Designing a nanobody against vibriobactin-specific isochorismatase

The target is vibriobactin-specific isochorismatase from Bacilli, possibly a single domain of it.

Target sequence: MIWLDKTRYSAFAGTNLAILLKERNIEEVHLVGVCTDICILHTAVDAYNLGISTVIYANAVASFDAAGHDWALRHFEHTLGATVVK

Starting nanobody, numbered sequentially along the chain: QVQLVESGGGSVQAGGSLRLSCAASGNDYYIIAMGWFRQGPGKEREGVASIIIDDGSPYYTDSVKGRFTISQDNAKNTIYLQMNSLKPEDTAMYFCAGEFLEPLSDKSVLVGAYWGRGTQVTVSS

The two are predicted to dock like this:
């Protein structure tokens, strides 16, 4: 998990990720890792705002906060329109 | 799958120095960012330093600014943390973490966040 700067929780923030995805015509990003309700969430929101589809693997994401984890999974599916694979 | 392996931890007297290394293993990935976290006795895990691999931009938590330096060797997929002027408060398990982009198909990628097992740093007064 990379959330070393509290202003840069997203994998997109301050990185060249968006440029790389656009240059390669990437339409879909699959997300795994920790934490579901922090870095995964912020990354999924940025992907949504960029028009990039997201897939989250429920068995490959985790959080230290179970309520936050469950909330984030519902948020991905219901608000962000992401695919949540269980 | 990417694996992160830390090294360079140990015991040192206050005022001393240590250099941590974290090597990323595996193939067929692109490194987005890497960094160091630490967890001291009875404390929550906190970020220490990070680096954006593309341009080498570093970030440091306030308590280590001026004392710690993060750097990279992209030929070896390795980052370093040079820790100078060490204090007893720096005693912690230090974890390497990274965000990686891996190809999946023609139009899809996987972005993953991975952690090493940690290396202990102990600073005695």
């Amino acid at each position: 998990m990379i959330w070393l700067d509290k202003t840069r929780y997203s994998a997109f923030a301050g990185t060249n990720l968006a440029i790389l995805l656009k240059e390669r015509n990437i339409e879909e990003v699959h997300l795994v890792g920790v934490c579901t309700d922090i870095c995964i969430l912020h990354t999924a929101v940025d992907a949504y705002n960029l028009g990039i589809s997201t897939v989250i693997y429920a068995n490959a994401v985790a959080s230290f906060d179970a309520a936050g984890h469950d909330w984030a999974l519902r948020h991905f599916e219901h608000t962000l329109g992401a695919t949540v694979v269980k | 799958q990417v694996q992160l392996v830390e090294s360079g931890g140990g015991s040192v007297q206050a005022g001393g120095s240590l250099r941590l290394s974290c090597a990323a293993s595996g193939n067929d990935y692109y490194i987005i960012a890497m960094g160091w976290f630490r967890q001291g006795p009875g404390k929550e895990r906190e970020g220490v330093a990070s680096i954006i691999i593309d341009d080498g931009s570093p970030y440091y938590t306030d308590s280590v600014k001026g004392r710690f330096t993060i750097s990279q060797d992209n030929a070896k997929n390795t980052i370093y943390l040079q820790m100078n002027s060490l204090k007893p408060e720096d005693t912690a398990m230090y974890f390497c973490a990274g965000e990686f982009l891996e190809p999946l198909s023609d139009k899809s990628v996987l972005v993953g966040a991975y952690w090493g097992r940690g290396t202990q740093v102990t600073v005695s007064s």

All structures and binding changes were computed by a model that judges predicted interfaces, and none was measured.

The first variant combined I52R and S108T and was predicted to impair binding. In CDR2, Ile52 had rested on the target's Thr15, whereas arginine hydrogen-bonded to the backbone of target Gly14. In CDR3, Thr108 kept serine's contact with target Glu28 and added His30. However, the nanobody's Asp54 lost its hydrogen bond to target Asn16, and its Phe37 and Tyr59 also lost contacts, which may have outweighed the gains. The starting design remained the parent sequence.

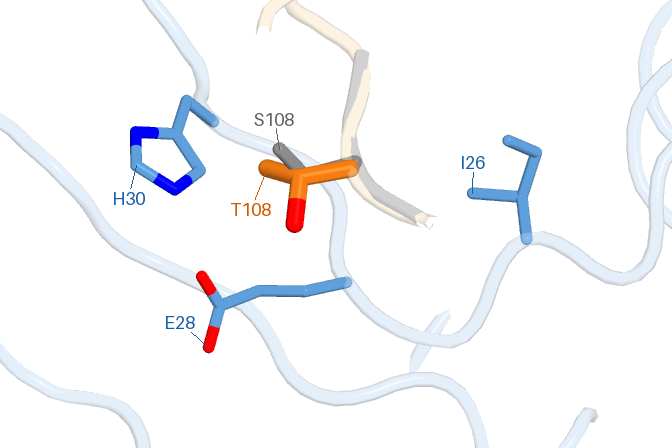
S108T near target Ile26, Glu28 and His30, with the old side chain gray, the new one orange and target residues blue. The close-ups each come from a single predicted structure, whose polar contacts are dashed; a bond that most other predictions lack is treated as absent in the text.

A33V, in CDR1, was predicted to be harmless. Alanine had only grazed the target's Ile2, and valine made no lasting contact, so the extra bulk apparently went unused. The mutation was not kept.

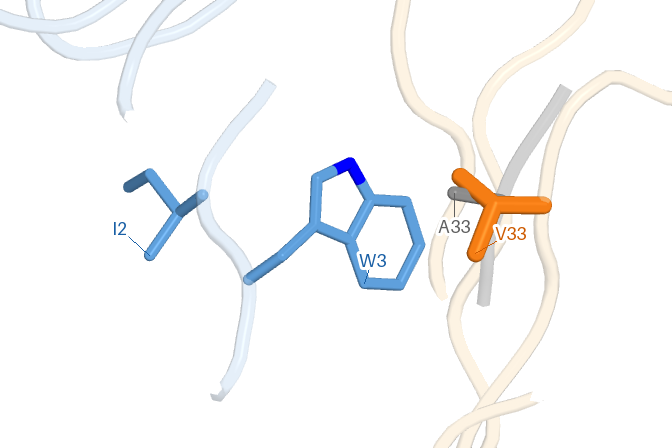
A33V beside target Ile2 and Trp3.

For L101V, in CDR3, the predicted effect was positive. Leucine had merely brushed the target's Leu17 and Leu21, while valine settled against Leu20 on the same helix. The shorter, branched side chain probably fitted this hydrophobic surface more comfortably. This variant became the parent sequence.

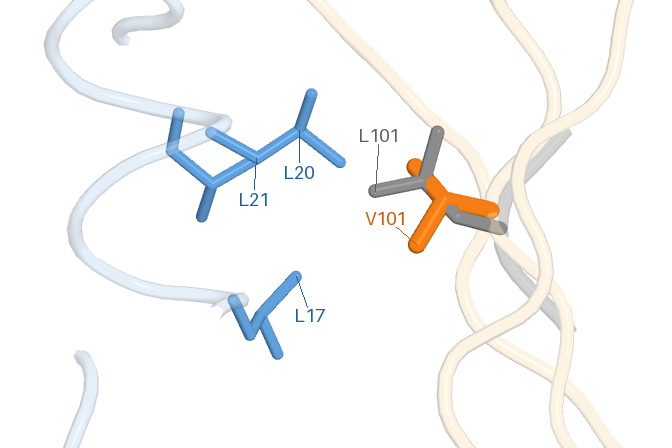
L101V with target Leu17, Leu20 and Leu21.

E99I was predicted to be tolerated. This CDR3 glutamate had hydrogen-bonded to the target's Trp3 and touched Ala11, and isoleucine lay against both. Nonpolar contact, along with a new backbone bond from nanobody Ala113 to target Val32, may have offset the lost hydrogen bond. The parent sequence was unchanged.

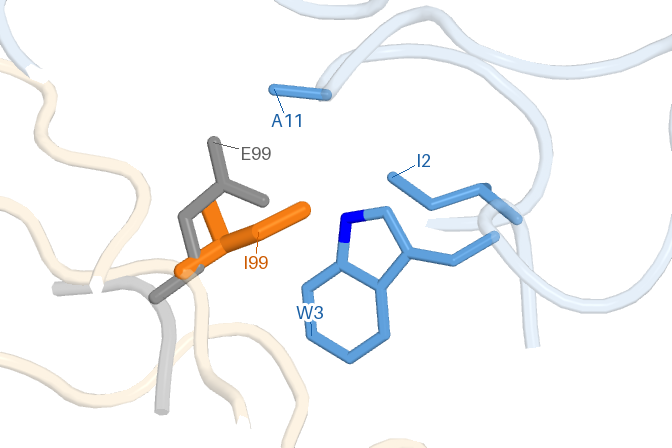
E99I near target Ile2, Trp3 and Ala11.

L110R, also in CDR3, was predicted to leave binding about the same. Leucine had covered the target's His30 and Val32, and arginine retained only Val32. Its long aliphatic stem could plausibly stand in for part of the leucine. It was not adopted.

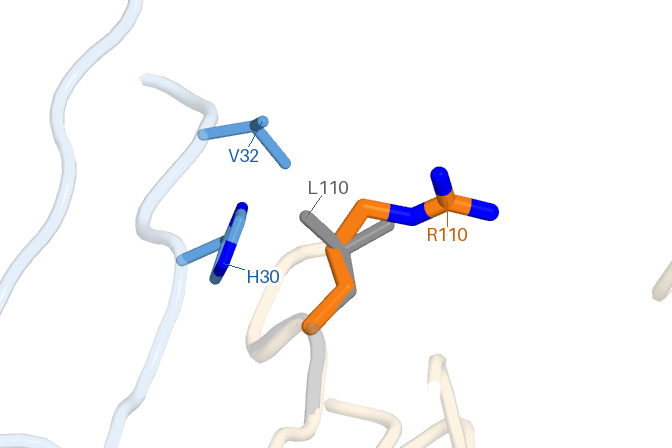
L110R alongside target His30 and Val32.

The predicted effect of A33Y was neutral. In the current parent sequence, Ala33 touched the target's Trp3. Tyrosine kept that contact, reached target Ile2 and hydrogen-bonded to its backbone, while the nanobody's Glu99 lost target Ala11. The added contacts brought no evident net gain, and alanine stayed.

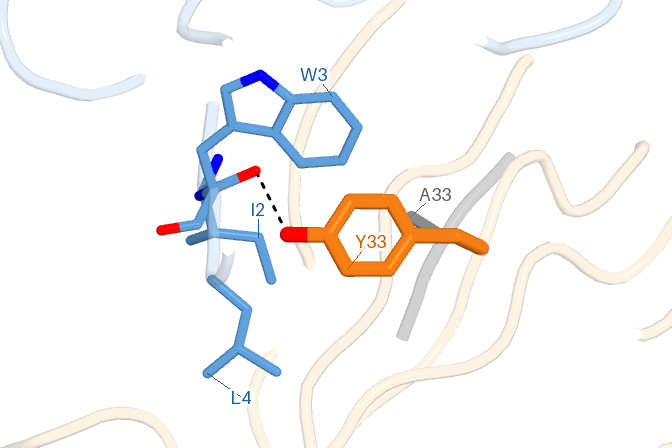
A33Y with target Ile2, Trp3 and Leu4.

Together, V101Q and S108P were predicted to be severely damaging. Val101 had contacted the target's Leu20, and Ser108 its Glu28, but the variant could not be placed reliably on the target, so explanations are tentative. Glutamine would bring a polar group to a hydrophobic patch. Proline could distort the CDR3 stretch that paired, backbone to backbone, with a target strand. Both were discarded.

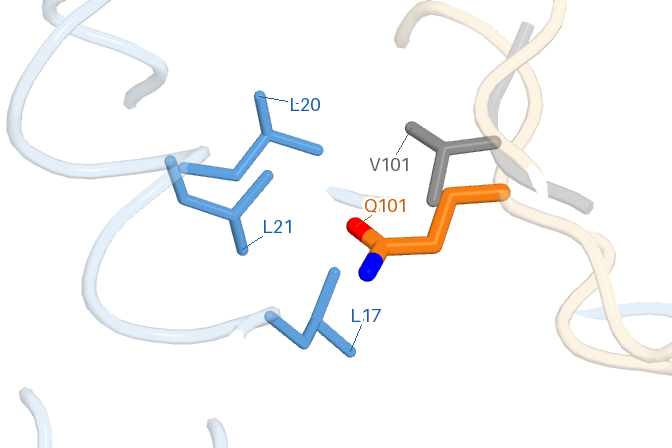
V101Q near target Leu17, Leu20 and Leu21, with the variant overlaid on the earlier design's pose.

A variant with I52Y and L110P was predicted to impair binding greatly. Ile52 had lain at the fringe of target Gly14 and Thr15, and Leu110 against target His30 and Val32. No trustworthy binding mode emerged, and the pair was dropped. Since position 110 had accepted arginine, proline may have disturbed the backbone between the strand-pairing nanobody residues Val109 and Val111, though the bulky tyrosine could also have been responsible.

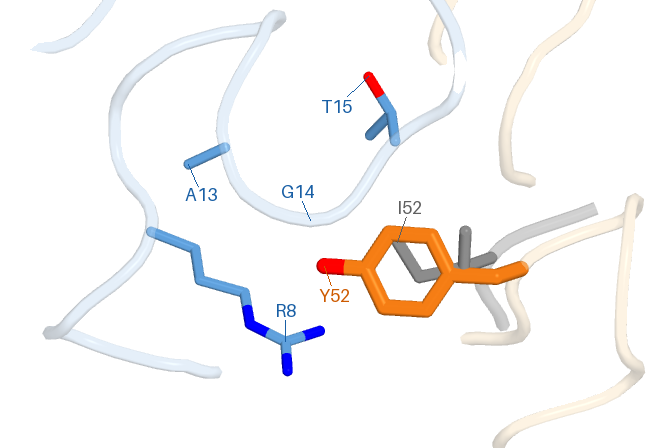
I52Y near target Arg8, Ala13, Gly14 and Thr15, with the variant superimposed on the earlier design's pose.

G35L, at the end of CDR1, was predicted to be harmful. Glycine had made no consistent contact, and leucine reached the target's Ile2. That gain does not explain the result, although a large side chain here might crowd the nanobody's own fold. Glycine was retained.

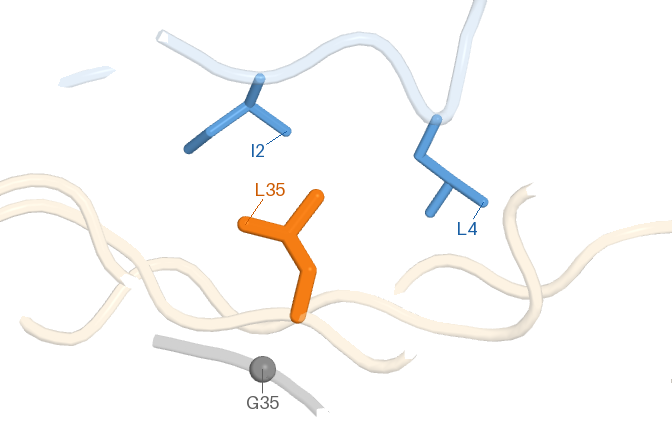
G35L next to target Ile2 and Leu4.

The predicted effect of I32F, also in CDR1, was negative. Phenylalanine preserved isoleucine's contacts with target Thr15 and Leu17 and added Ala11. A rigid ring may have fitted this space poorly despite touching more of it, and the mutation was set aside.

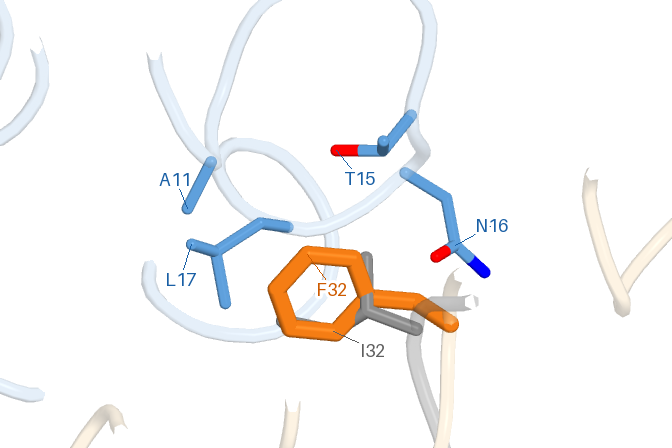
I32F among target Ala11, Thr15, Asn16 and Leu17.

Y30S with S108N was predicted to be damaging. In CDR1, Tyr30 had leaned on the target's Leu20 and Arg24 and hydrogen-bonded to the arginine, but serine scarcely reached either. Asn108 replaced serine's steady contact with target Glu28 with glancing ones. Either loss could have mattered, and neither mutation was kept.

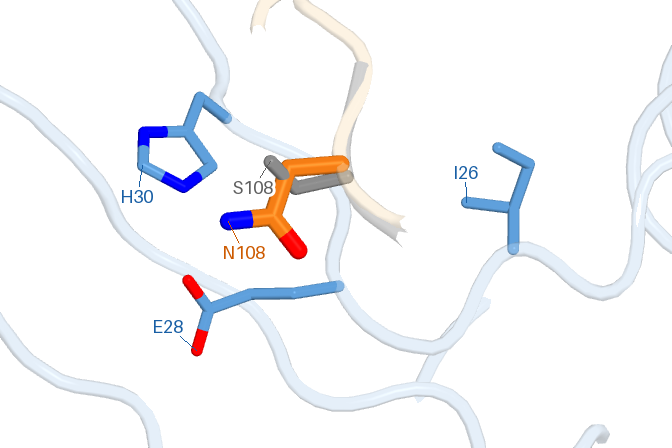
S108N beside target Ile26, Glu28 and His30.

The CDR3 mutations L104Q and K107W were jointly predicted to impair binding. Leu104 had rested on the target's His30, which glutamine no longer held. Trp107 maintained the backbone bonds to target Glu27 and Glu28 and lay against Glu28, but gave up lysine's salt bridge to Glu27. Losing both a nonpolar contact and a charge pair probably explained the decline. The parent sequence stood.

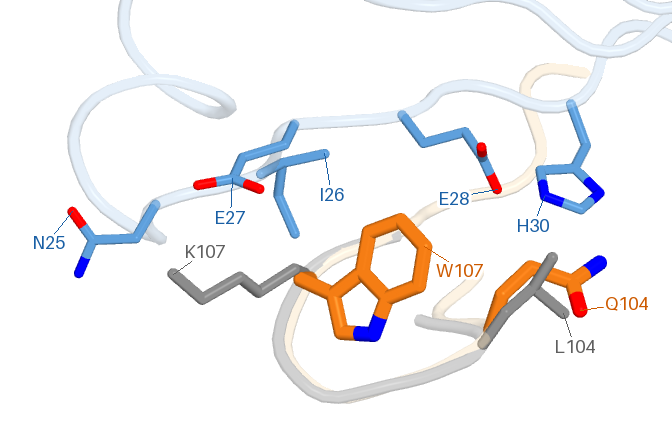
K107W and L104Q with target Asn25, Ile26, Glu27, Glu28 and His30.

Combining I32L and Y59N was predicted to be harmless. Leu32 reproduced isoleucine's contacts with target Thr15 and Leu17, consistent with an aliphatic side chain suiting this site. In CDR2, Asn59 largely withdrew from target Leu4 and Asp5, suggesting that tyrosine's contacts there contributed little in this background. Neither was carried forward.

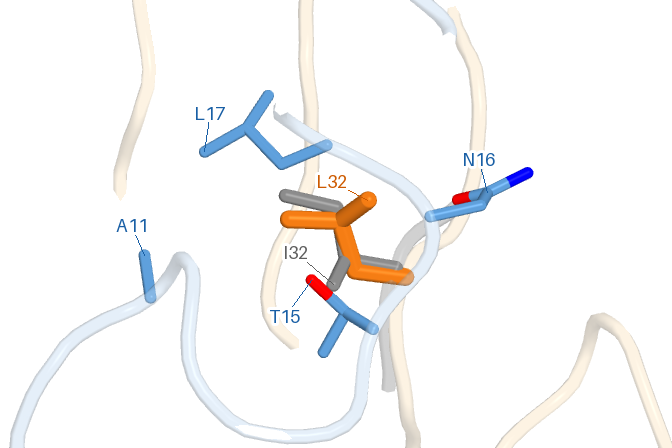
I32L among target Ala11, Thr15, Asn16 and Leu17.

G35I, D54Y, G98S and K107R, made together, had a negative predicted effect. Ile35 gained contact with the target's Trp3, and Tyr54 added target Thr15 to aspartate's contact with Asn16. Ser98, like the glycine before it, stayed clear of the target, while Arg107 preserved lysine's backbone bonds and salt bridge. These contacts do not explain the decline. Filling position 35 was one suspect, given G35L, and the variant was rejected.

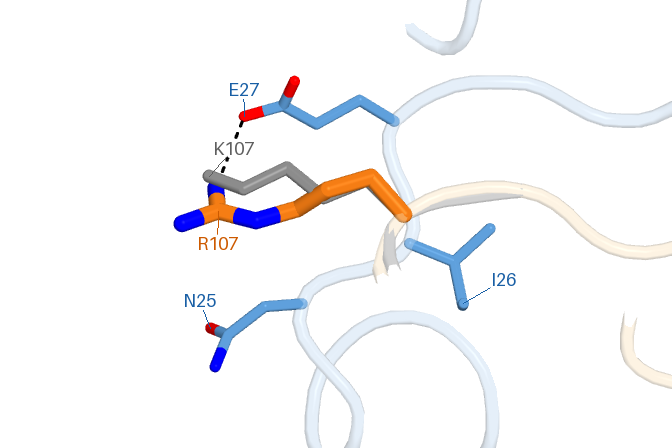
K107R near target Asn25, Ile26 and Glu27.

Pairing I52R with V111I was predicted to improve binding. Where Ile52 had made only faint contact, arginine hydrogen-bonded to the backbone of target Arg8 and Ser10 and touched Thr15, despite approaching the like charge of Arg8. In CDR3, Ile111 kept valine's backbone bonds to target His30 and Val32 and added contacts with Val29 and Leu31, plausibly filling hydrophobic space with its extra carbon. The nanobody's Tyr29 and Tyr30 also gained contacts. Because I52R had appeared in an unfavorable variant too, V111I was an appealing explanation, but it was never tried alone. Both entered the parent sequence.

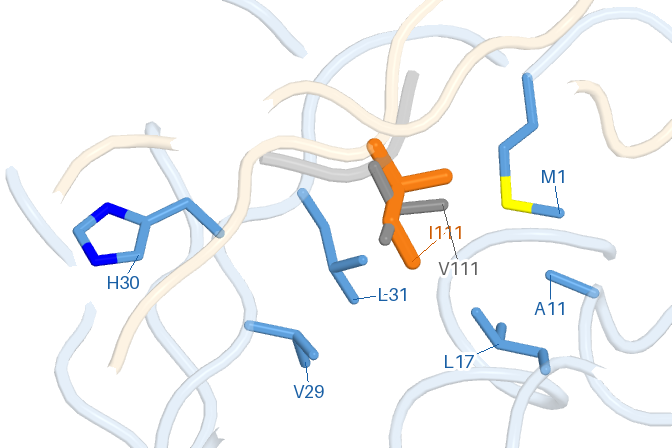
V111I with target Met1, Ala11, Leu17, Val29, His30 and Leu31.

A variant carrying A33E, S50D, D106S and A113D was predicted to be advantageous. Glu33 lay against the target's Trp3, where alanine now lacked a steady contact. In CDR2, Ser50 had only skimmed the target, whereas Asp50 contacted target Trp3 and Leu4 and hydrogen-bonded to the Leu4 backbone. In CDR3, Asp113 bonded to the backbone of target Met1, which alanine had not engaged, and position 106 stayed peripheral. Carboxylates readily accept hydrogen bonds from exposed backbone amides, which may have helped secure the target's N-terminal segment. No single mutation could be credited, and all four were kept.

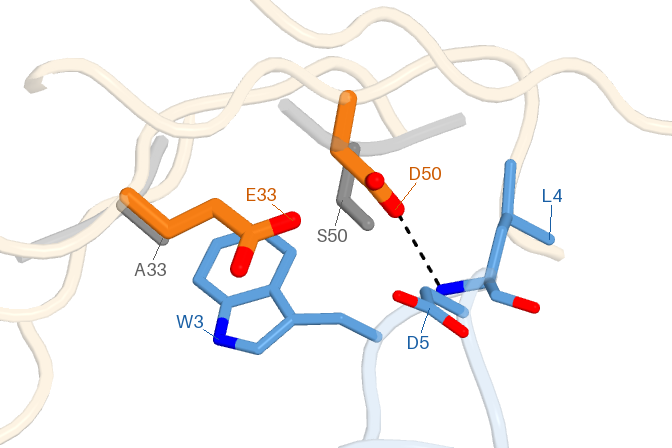
S50D and A33E beside target Trp3, Leu4 and Asp5.

That variant was the best overall, carrying A33E, S50D, I52R, L101V, D106S, V111I and A113D. Its interface was modelled with confidence, and it was predicted to bind far better than the starting design.

Final sequence: QVQLVESGGGSVQAGGSLRLSCAASGNDYYIIEMGWFRQGPGKEREGVADIRIDDGSPYYTDSVKGRFTISQDNAKNTIYLQMNSLKPEDTAMYFCAGEFVEPLSSKSVLIGDYWGRGTQVTVSS

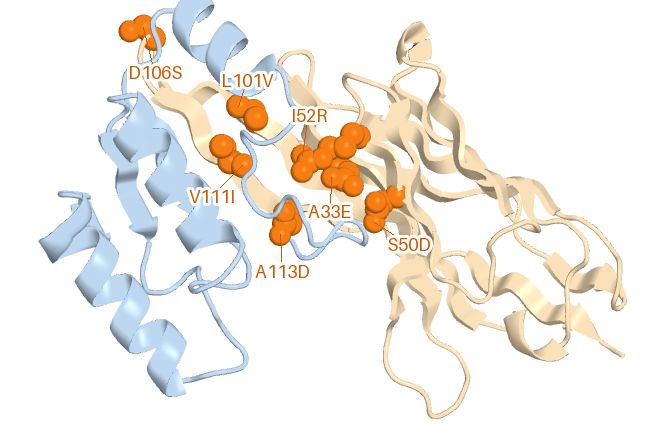
The final complex, with the target pale blue, the nanobody pale orange and side chains that differ from the start shown as orange spheres.

For this target, the predictions favor a CDR3 whose residues 107, 109 and 111 pair with the backbone of target Glu27, Glu28, His30 and Val32. Along that stretch, they favor a positive charge at 107 facing target Glu27, and aliphatic side chains at 104, 109 and 111. The target's leucine-rich helix appears to suit valine at nanobody position 101 and tyrosine at 30, with isoleucine or leucine nearby at 32. Around target Met1, Trp3 and Leu4, the favored design combined the framework aromatics Phe37 and Trp115 with acidic residues at 33, 50 and 113, while its Arg52 bonded to the target loop around Arg8. Nanobody positions 99 and 110 allowed some variety.

The predictions argue against phenylalanine at nanobody position 32 and bulk at 35. Less certainly, since these mutations came in combinations, they discourage proline in the paired CDR3 stretch, replacing Ser108, shrinking Tyr30, placing glutamine at 101 or 104, and removing the charge at 107.